Scientist: The target is a CYTH domain-containing protein from Planococcus: MKLTKISMPDAIRIEKVRREGVEIGELLKNDNFASLGSDLEAVFRDGYQVKFLTINGAKNLLRIKFDQEADLDYTETEFGLSGISMDEAQVEAFRPILSDNCRLEQEPSGSYQILWAE

The starting antibody Fv, numbered sequentially along its heavy (HC) and light (LC) chains, is: VH: QVQLQQSGPRLVRPSQTLSLTCAISGDSITNGKFYWSWIRQSPSRGLEWLGRTIFAKKWHNDYAVSVKSRITVNPDTSRNQFTLQLNSVTPEDTALYYCARESRSSPRYSESFFGYWGQGTLVTVSS VL: QSALTQPASVSGSPGQSITISCTGTSSEIGIDFDVNWYQQHPDKAPKVLLYEDTRRASGVSSRFSGSKSGNTASLTISGLQAEDQADYHCSSRGKDRTMVFGGGTKLTVL

Structure prediction before any mutation:
């Protein structure tokens, strides 16, 4: 499945709005999403991938989307994030969002890590 | 509905420990959606975040660098309250002290702000 | 660490618009960190005005608006009224799970 690639600021704005349960019809009237143009409906319907996800961007998405904070619920390491607790639905929701420069992998403990290449 | 009620002494001698209590009603100190924080205010320094406690799987504390060596924030689940202890005070610790509920990110309450504040306690540190 | 920088005072006449800035480092303010704004009248605890850079708290007038660009957040008060005379504070996350406040801005309505 090929998802619309969006900027990290747009991903954060979308997840904050989704958290509040706002319907797509209301979003179409909102100038904060003008940069997405006609892609807004597809992003809301089918999901998205972030163009370039940073470690801080991932921490923000985990906080907003799953209420998890670094060094409280999971650990920030030199090369990524580790010890993230996710159920199957959360993994399905989160894995497609990751940009090509990182990946989500399950650890032996059953928790997850996000690793940044290079 | 959420209320924070402060108590503690208003005068503390230099080198002693400042100790304040914040009692919580309308919410639980173990509500992992919120930090329980101490903030102080003085004319020379404005608002200054001191530290916080939160329950998320276990108790966690975070402290401002400026007071990290002297501060402790202790939760008390049986009384639904939390305390500030600031050791080795000097006159520069004279301030109006507030406790506050600090929002943590969540799907419905993902706001990083201090929405509920105690009434404030003016603490004077002098001989 | 670093305190957020606000102007010490600003003033304006009724009906004017004024803007209060809040500047920090990229680790304090930037795309990754939310800025909140508080209003404080004399002898009262601060009251939240804006959160998440631009969102108004419940009951806050649409005359209050926020923005953020680079490492600077801004609070704008349009249609200035006498009751807007107060101290205004910004806050953001600091390094290592800390929270920081700006130095505060005294708004005088002349």

Every structure and binding outcome here is a computational prediction, not a measurement.

The first step changes HC alanine 56 to asparagine and LC aspartate 32 to glutamate. The alanine rests against target Leu72; the aspartate touches target Asn56 and hydrogen-bonds to Asn60. Does this variant outperform the start?

Colleague: Yes, it is predicted to bind better and becomes the baseline. HC Asn56 keeps target Leu72 and adds a hydrogen bond to Asp73, while the longer LC Glu32 keeps an Asn60 bond and reaches Ile12. Either addition could explain the gain.

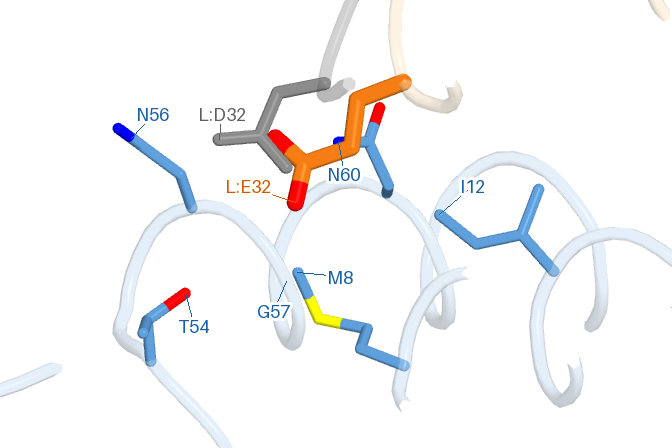
LC aspartate 32 to glutamate near target Ile12, Asn56 and Asn60, with the old side chain gray, the new orange and target residues blue. Throughout, dashed lines are the polar contacts of just the one model drawn; some don't hold up in repeat predictions, and the text doesn't count them.

Scientist: Next come HC serine 106 to glycine and LC glutamate 32 to aspartate. The originals hydrogen-bond to target Asp67 and Asn60, respectively. Does binding improve?

Colleague: No, predicted binding stays about the same. Both shorter residues only graze the target, suggesting neither hydrogen bond is essential.

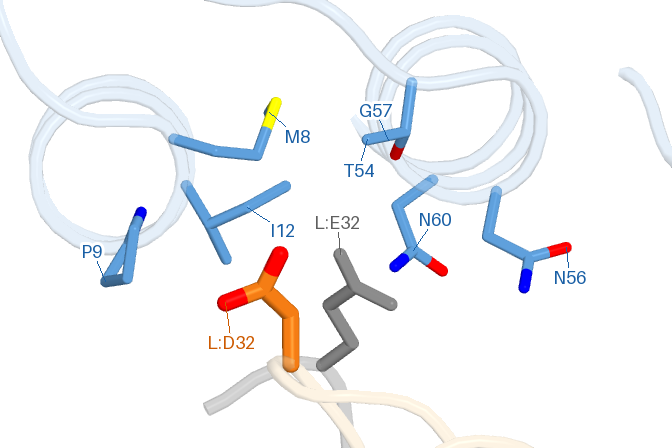
LC glutamate 32 to aspartate near target Ile12 and Asn60.

Scientist: Take HC isoleucine 54 to valine, against target Leu72, with LC glutamate 32 to tyrosine, against target Ile12 and Asn60. True or false: this binds less tightly.

Colleague: False; modelled binding is roughly equal. Valine scarcely reaches Leu72, while tyrosine keeps both neighbours and makes a backbone hydrogen bond with target Arg63. Elsewhere, new LC contacts may offset lost HC ones.

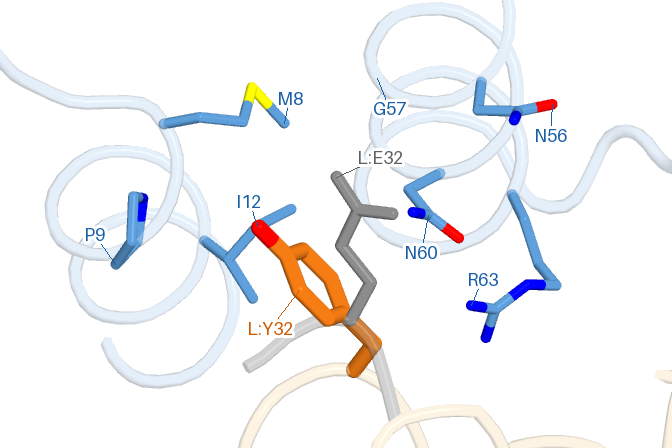
LC glutamate 32 to tyrosine near target Ile12, Asn60 and Arg63.

Scientist: Is HC proline 107 to glutamate with LC aspartate 34 to lysine favourable or unfavourable? The proline lies against target Arg19, and the aspartate salt-bridges target Lys16.

Colleague: Strongly unfavourable in the prediction, with no reliable placement of the binder. Lysine probably turns attraction to this basic patch into repulsion, though losing proline's rigidity could also matter.

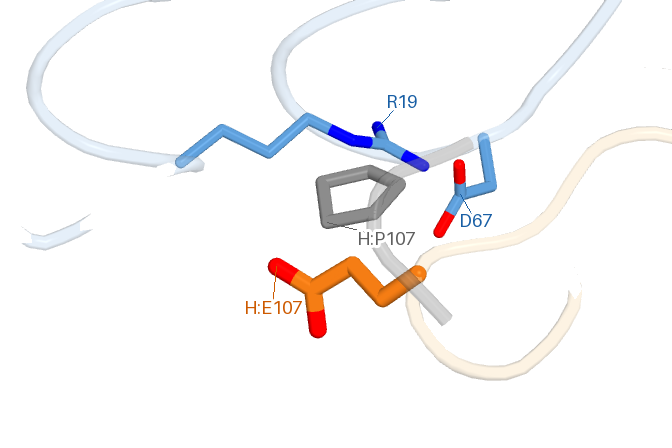
HC proline 107 to glutamate near target Arg19 and Asp67.

Scientist: HC Asn56 contacts target Leu72 and Asp73, while HC Ser105 brushes target Arg19 and Arg63. Would changing asparagine 56 to serine and serine 105 to glutamate give a firmer hold?

Colleague: No, the computed hold is weaker. HC Ser56 keeps Leu72 but loses the Asp73 hydrogen bond, perhaps being too short. HC Glu105 gains a salt bridge to Arg63, yet may be uncomfortable so near the target's acidic loop.

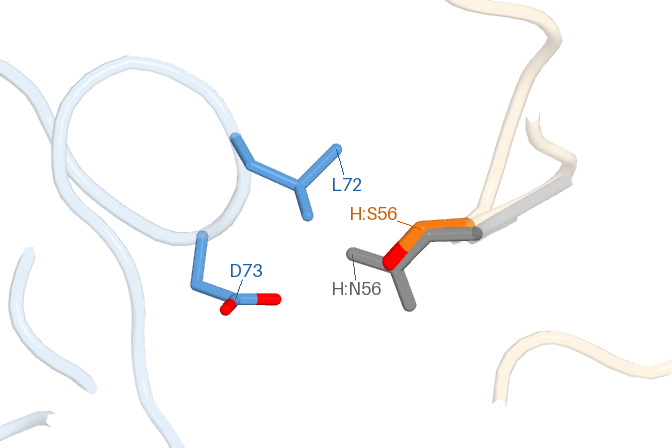
HC asparagine 56 to serine near target Leu72 and Asp73.

Scientist: Now HC arginine 108 to histidine and LC arginine 97 to tyrosine. The first arginine pairs with target Asp67, the second with target Glu69 and the Ala70 backbone. Does this outperform the baseline?

Colleague: No, it is predicted to underperform. Histidine finds no lasting contact, and tyrosine leans on target Arg63 instead. Removing two positive charges facing the acidic loop is the likely cost.

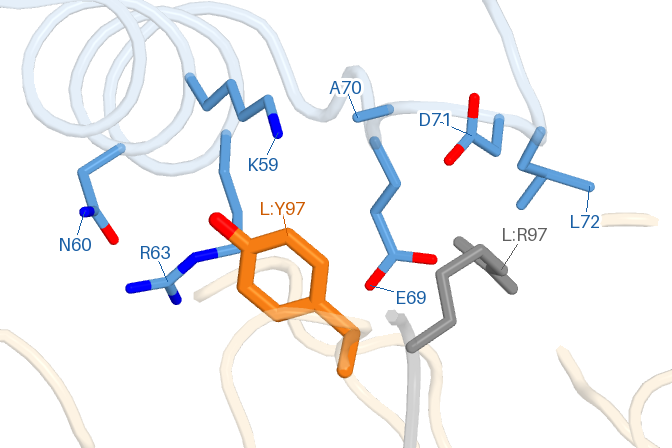
LC arginine 97 to tyrosine near target Arg63, Glu69 and Ala70.

Scientist: Do HC arginine 104 to tyrosine and LC isoleucine 31 to valine help? The arginine salt-bridges target Asp73 and hydrogen-bonds to the Asp67 backbone; the isoleucine touches target Pro9 and Arg13.

Colleague: No, predicted binding is far worse, and the new contacts are too uncertain to read. Tyrosine cannot supply arginine's charge, which seems more serious than valine's missing carbon, but this step cannot separate them.

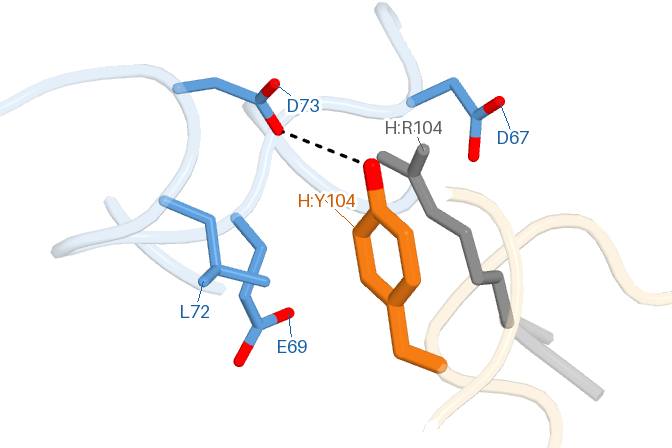
HC arginine 104 to tyrosine near target Asp67, Glu69 and Asp73.

Scientist: HC asparagine 56 to aspartate and HC arginine 104 to leucine replace both partners of target Asp73. True or false: binding weakens.

Colleague: True, by a large predicted margin, and no dependable arrangement emerges. Removing a positive charge and adding a negative one plausibly leaves the binder repelling the acidic loop.

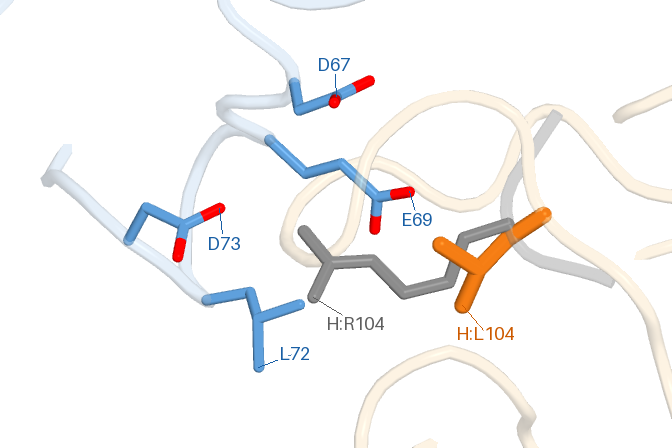
HC arginine 104 to leucine, overlaid on the earlier design's pose, near target Asp67, Glu69 and Asp73.

Scientist: How would you rate HC arginine 108 to serine with LC arginine 55 to lysine? These arginines salt-bridge target Asp67 and Glu20, respectively.

Colleague: It looks neutral for predicted binding. Lysine preserves the Glu20 bridge, while serine has no stable partner. The Asp67 bridge appears dispensable, although new LC backbone bonds with target Lys16 and Arg63 may compensate.

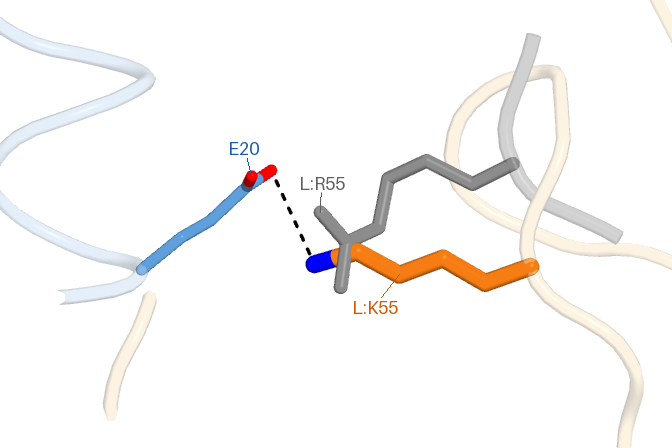
LC arginine 55 to lysine near target Glu20.

Scientist: Would HC tyrosine 35 to phenylalanine with HC arginine 104 to leucine grip more firmly? The tyrosine hydrogen-bonds to target Glu69, and the arginine holds Asp67 and Asp73.

Colleague: No, the expected grip is far weaker, with no trustworthy pose. Both replacements are nonpolar, so presumably neither can satisfy the target's acidic groups.

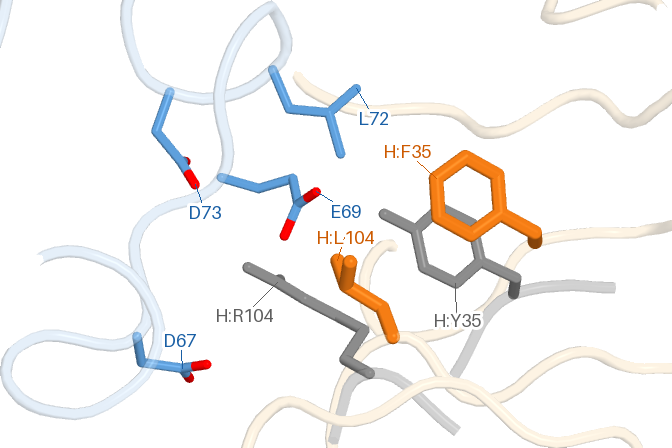
HC arginine 104 to leucine and tyrosine 35 to phenylalanine near target Asp67, Glu69 and Asp73.

Scientist: Consider HC arginine 104 to histidine, at target Asp67 and Asp73, with LC isoleucine 31 to leucine, at target Pro9 and Arg13. Does that beat the baseline?

Colleague: No, it falls far short in the prediction, again without a clear placement. Histidine is shorter and mostly uncharged. Every variant lacking HC Arg104 drops sharply, which suggests an anchor, although each carries a second mutation.

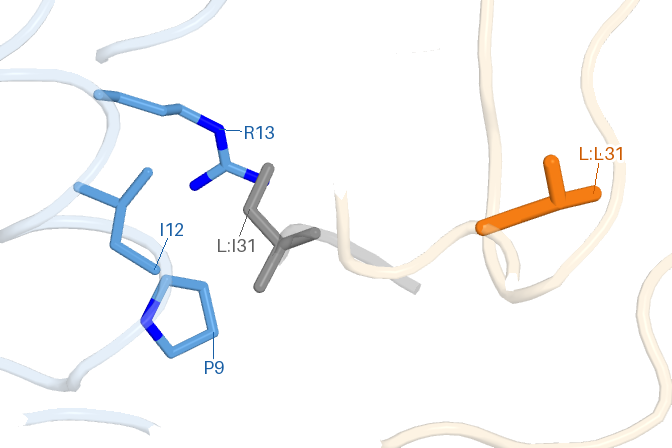
LC isoleucine 31 to leucine, overlaid on the earlier design's pose, near target Pro9, Ile12 and Arg13.

Scientist: Does binding rise with HC serine 105 to proline and HC arginine 108 to leucine? The serine skims target Arg19 and Arg63; the arginine pairs with Asp67.

Colleague: No, computed binding falls. Proline makes only glancing contacts, and leucine forms a backbone hydrogen bond with Arg19. HC Arg104 loses its Asp67 bond and HC Pro107 leaves Arg19, so the new proline may distort the binder's loop.

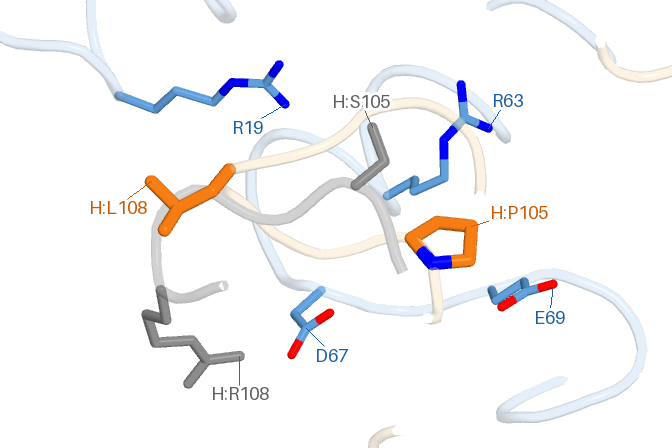
HC serine 105 to proline and arginine 108 to leucine near target Arg19, Arg63 and Asp67.

Scientist: Next are LC glutamate 32 to aspartate, at target Ile12 and Asn60, and LC arginine 55 to lysine, at target Glu20. True or false: the hold loosens.

Colleague: False; predicted binding is roughly equal. Aspartate gives up Ile12 but still bonds to Asn60, and lysine bridges Glu20. Preserving the chemistry apparently suffices.

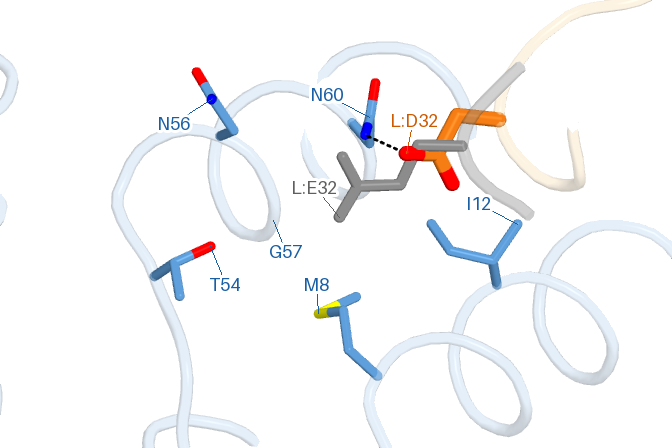
LC glutamate 32 to aspartate near target Ile12 and Asn60.

Scientist: Is LC glutamate 32 to asparagine with LC arginine 93 to glutamine favourable? The glutamate contacts target Ile12 and Asn60; the arginine presses against the like-charged target Arg63.

Colleague: It is predicted to be neutral. Asparagine touches target Asn56 and hydrogen-bonds to Asn60, while glutamine makes no persistent contact. Reduced repulsion may balance lost packing.

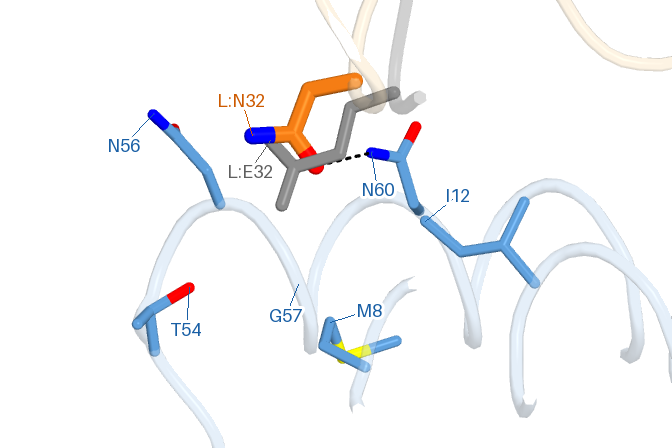
LC glutamate 32 to asparagine near target Asn56 and Asn60.

Scientist: Would HC serine 106 to glutamine and LC arginine 93 to tryptophan hold more firmly? The serine hydrogen-bonds to target Asp67, and the arginine meets target Arg63.

Colleague: No, about as firmly in the model. Glutamine settles against Asp67, and tryptophan finds no regular partner. Both positions seem tolerant.

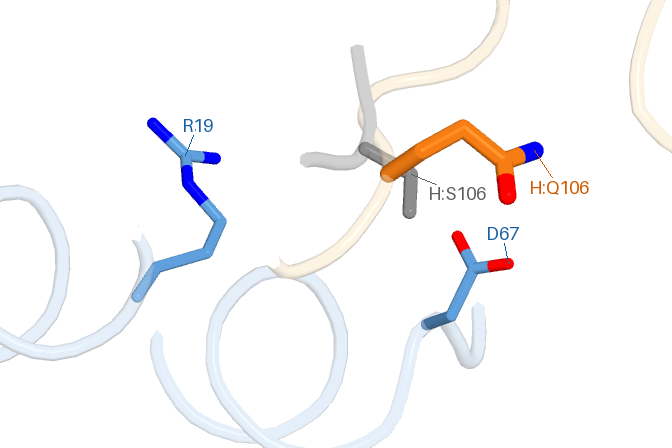
HC serine 106 to glutamine near target Arg19 and Asp67.

Scientist: Now HC phenylalanine 113 to lysine and LC aspartate 34 to glutamate. The phenylalanine has no consistent target contact; the aspartate salt-bridges target Lys16. Does this outperform the baseline?

Colleague: Yes, predicted binding is far better, and both mutations are kept. LC Glu34 bridges target Lys16 and Arg63, probably through its extra reach. LC residues 31 to 33 gain backbone hydrogen bonds with that pair, while LC Arg55 loses target Glu20. HC Lys113 stays off the target, so contacts cannot explain any share it has in the gain.

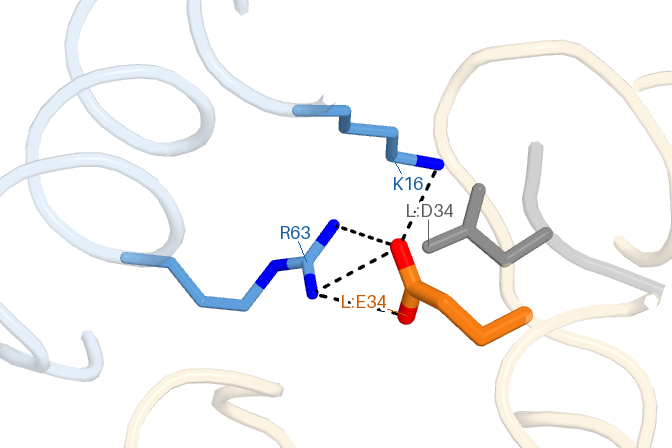
LC aspartate 34 to glutamate near target Lys16 and Arg63.

Scientist: Which design is best overall?

Colleague: The one carrying HC Asn56 and Lys113 with LC Glu32 and Glu34. It is predicted to bind far better than the start, with moderate confidence in its interface: VH: QVQLQQSGPRLVRPSQTLSLTCAISGDSITNGKFYWSWIRQSPSRGLEWLGRTIFNKKWHNDYAVSVKSRITVNPDTSRNQFTLQLNSVTPEDTALYYCARESRSSPRYSESKFGYWGQGTLVTVSS VL: QSALTQPASVSGSPGQSITISCTGTSSEIGIEFEVNWYQQHPDKAPKVLLYEDTRRASGVSSRFSGSKSGNTASLTISGLQAEDQADYHCSSRGKDRTMVFGGGTKLTVL

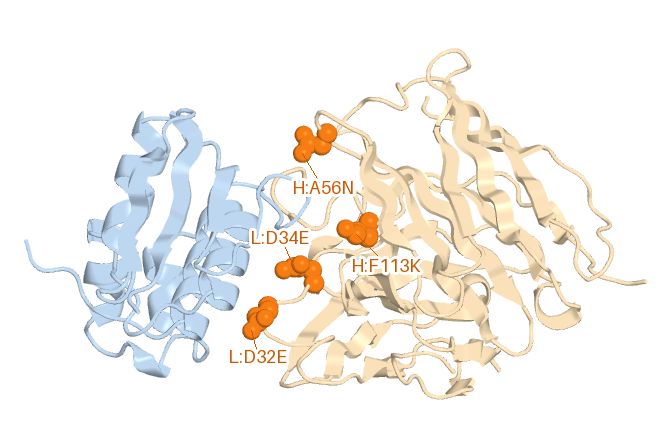
The final complex, with the target pale blue, the binder pale orange and side chains differing from the start as orange spheres.

Scientist: What does this target want from a binder?

Colleague: The predictions favor matching two oppositely charged patches. The target's acidic loop, Asp67 to Asp73, suits positive HC Arg104 and LC Arg97, plus hydrogen-bond donors HC Tyr35 and Asn56, with HC Ile54 and His60 packing against its Leu72. Target Lys16 and Arg63 suit an acid at LC 34, apparently best as glutamate, while LC Ile31 covers nearby Ile12 and Arg13. LC 32, LC 93 and HC 106 look permissive.

Since the mutations come in pairs, individual roles are inferred. Still, the predictions argue against replacing HC Arg104 or LC Arg97, making LC 34 positive, or putting proline or glutamate at HC 105.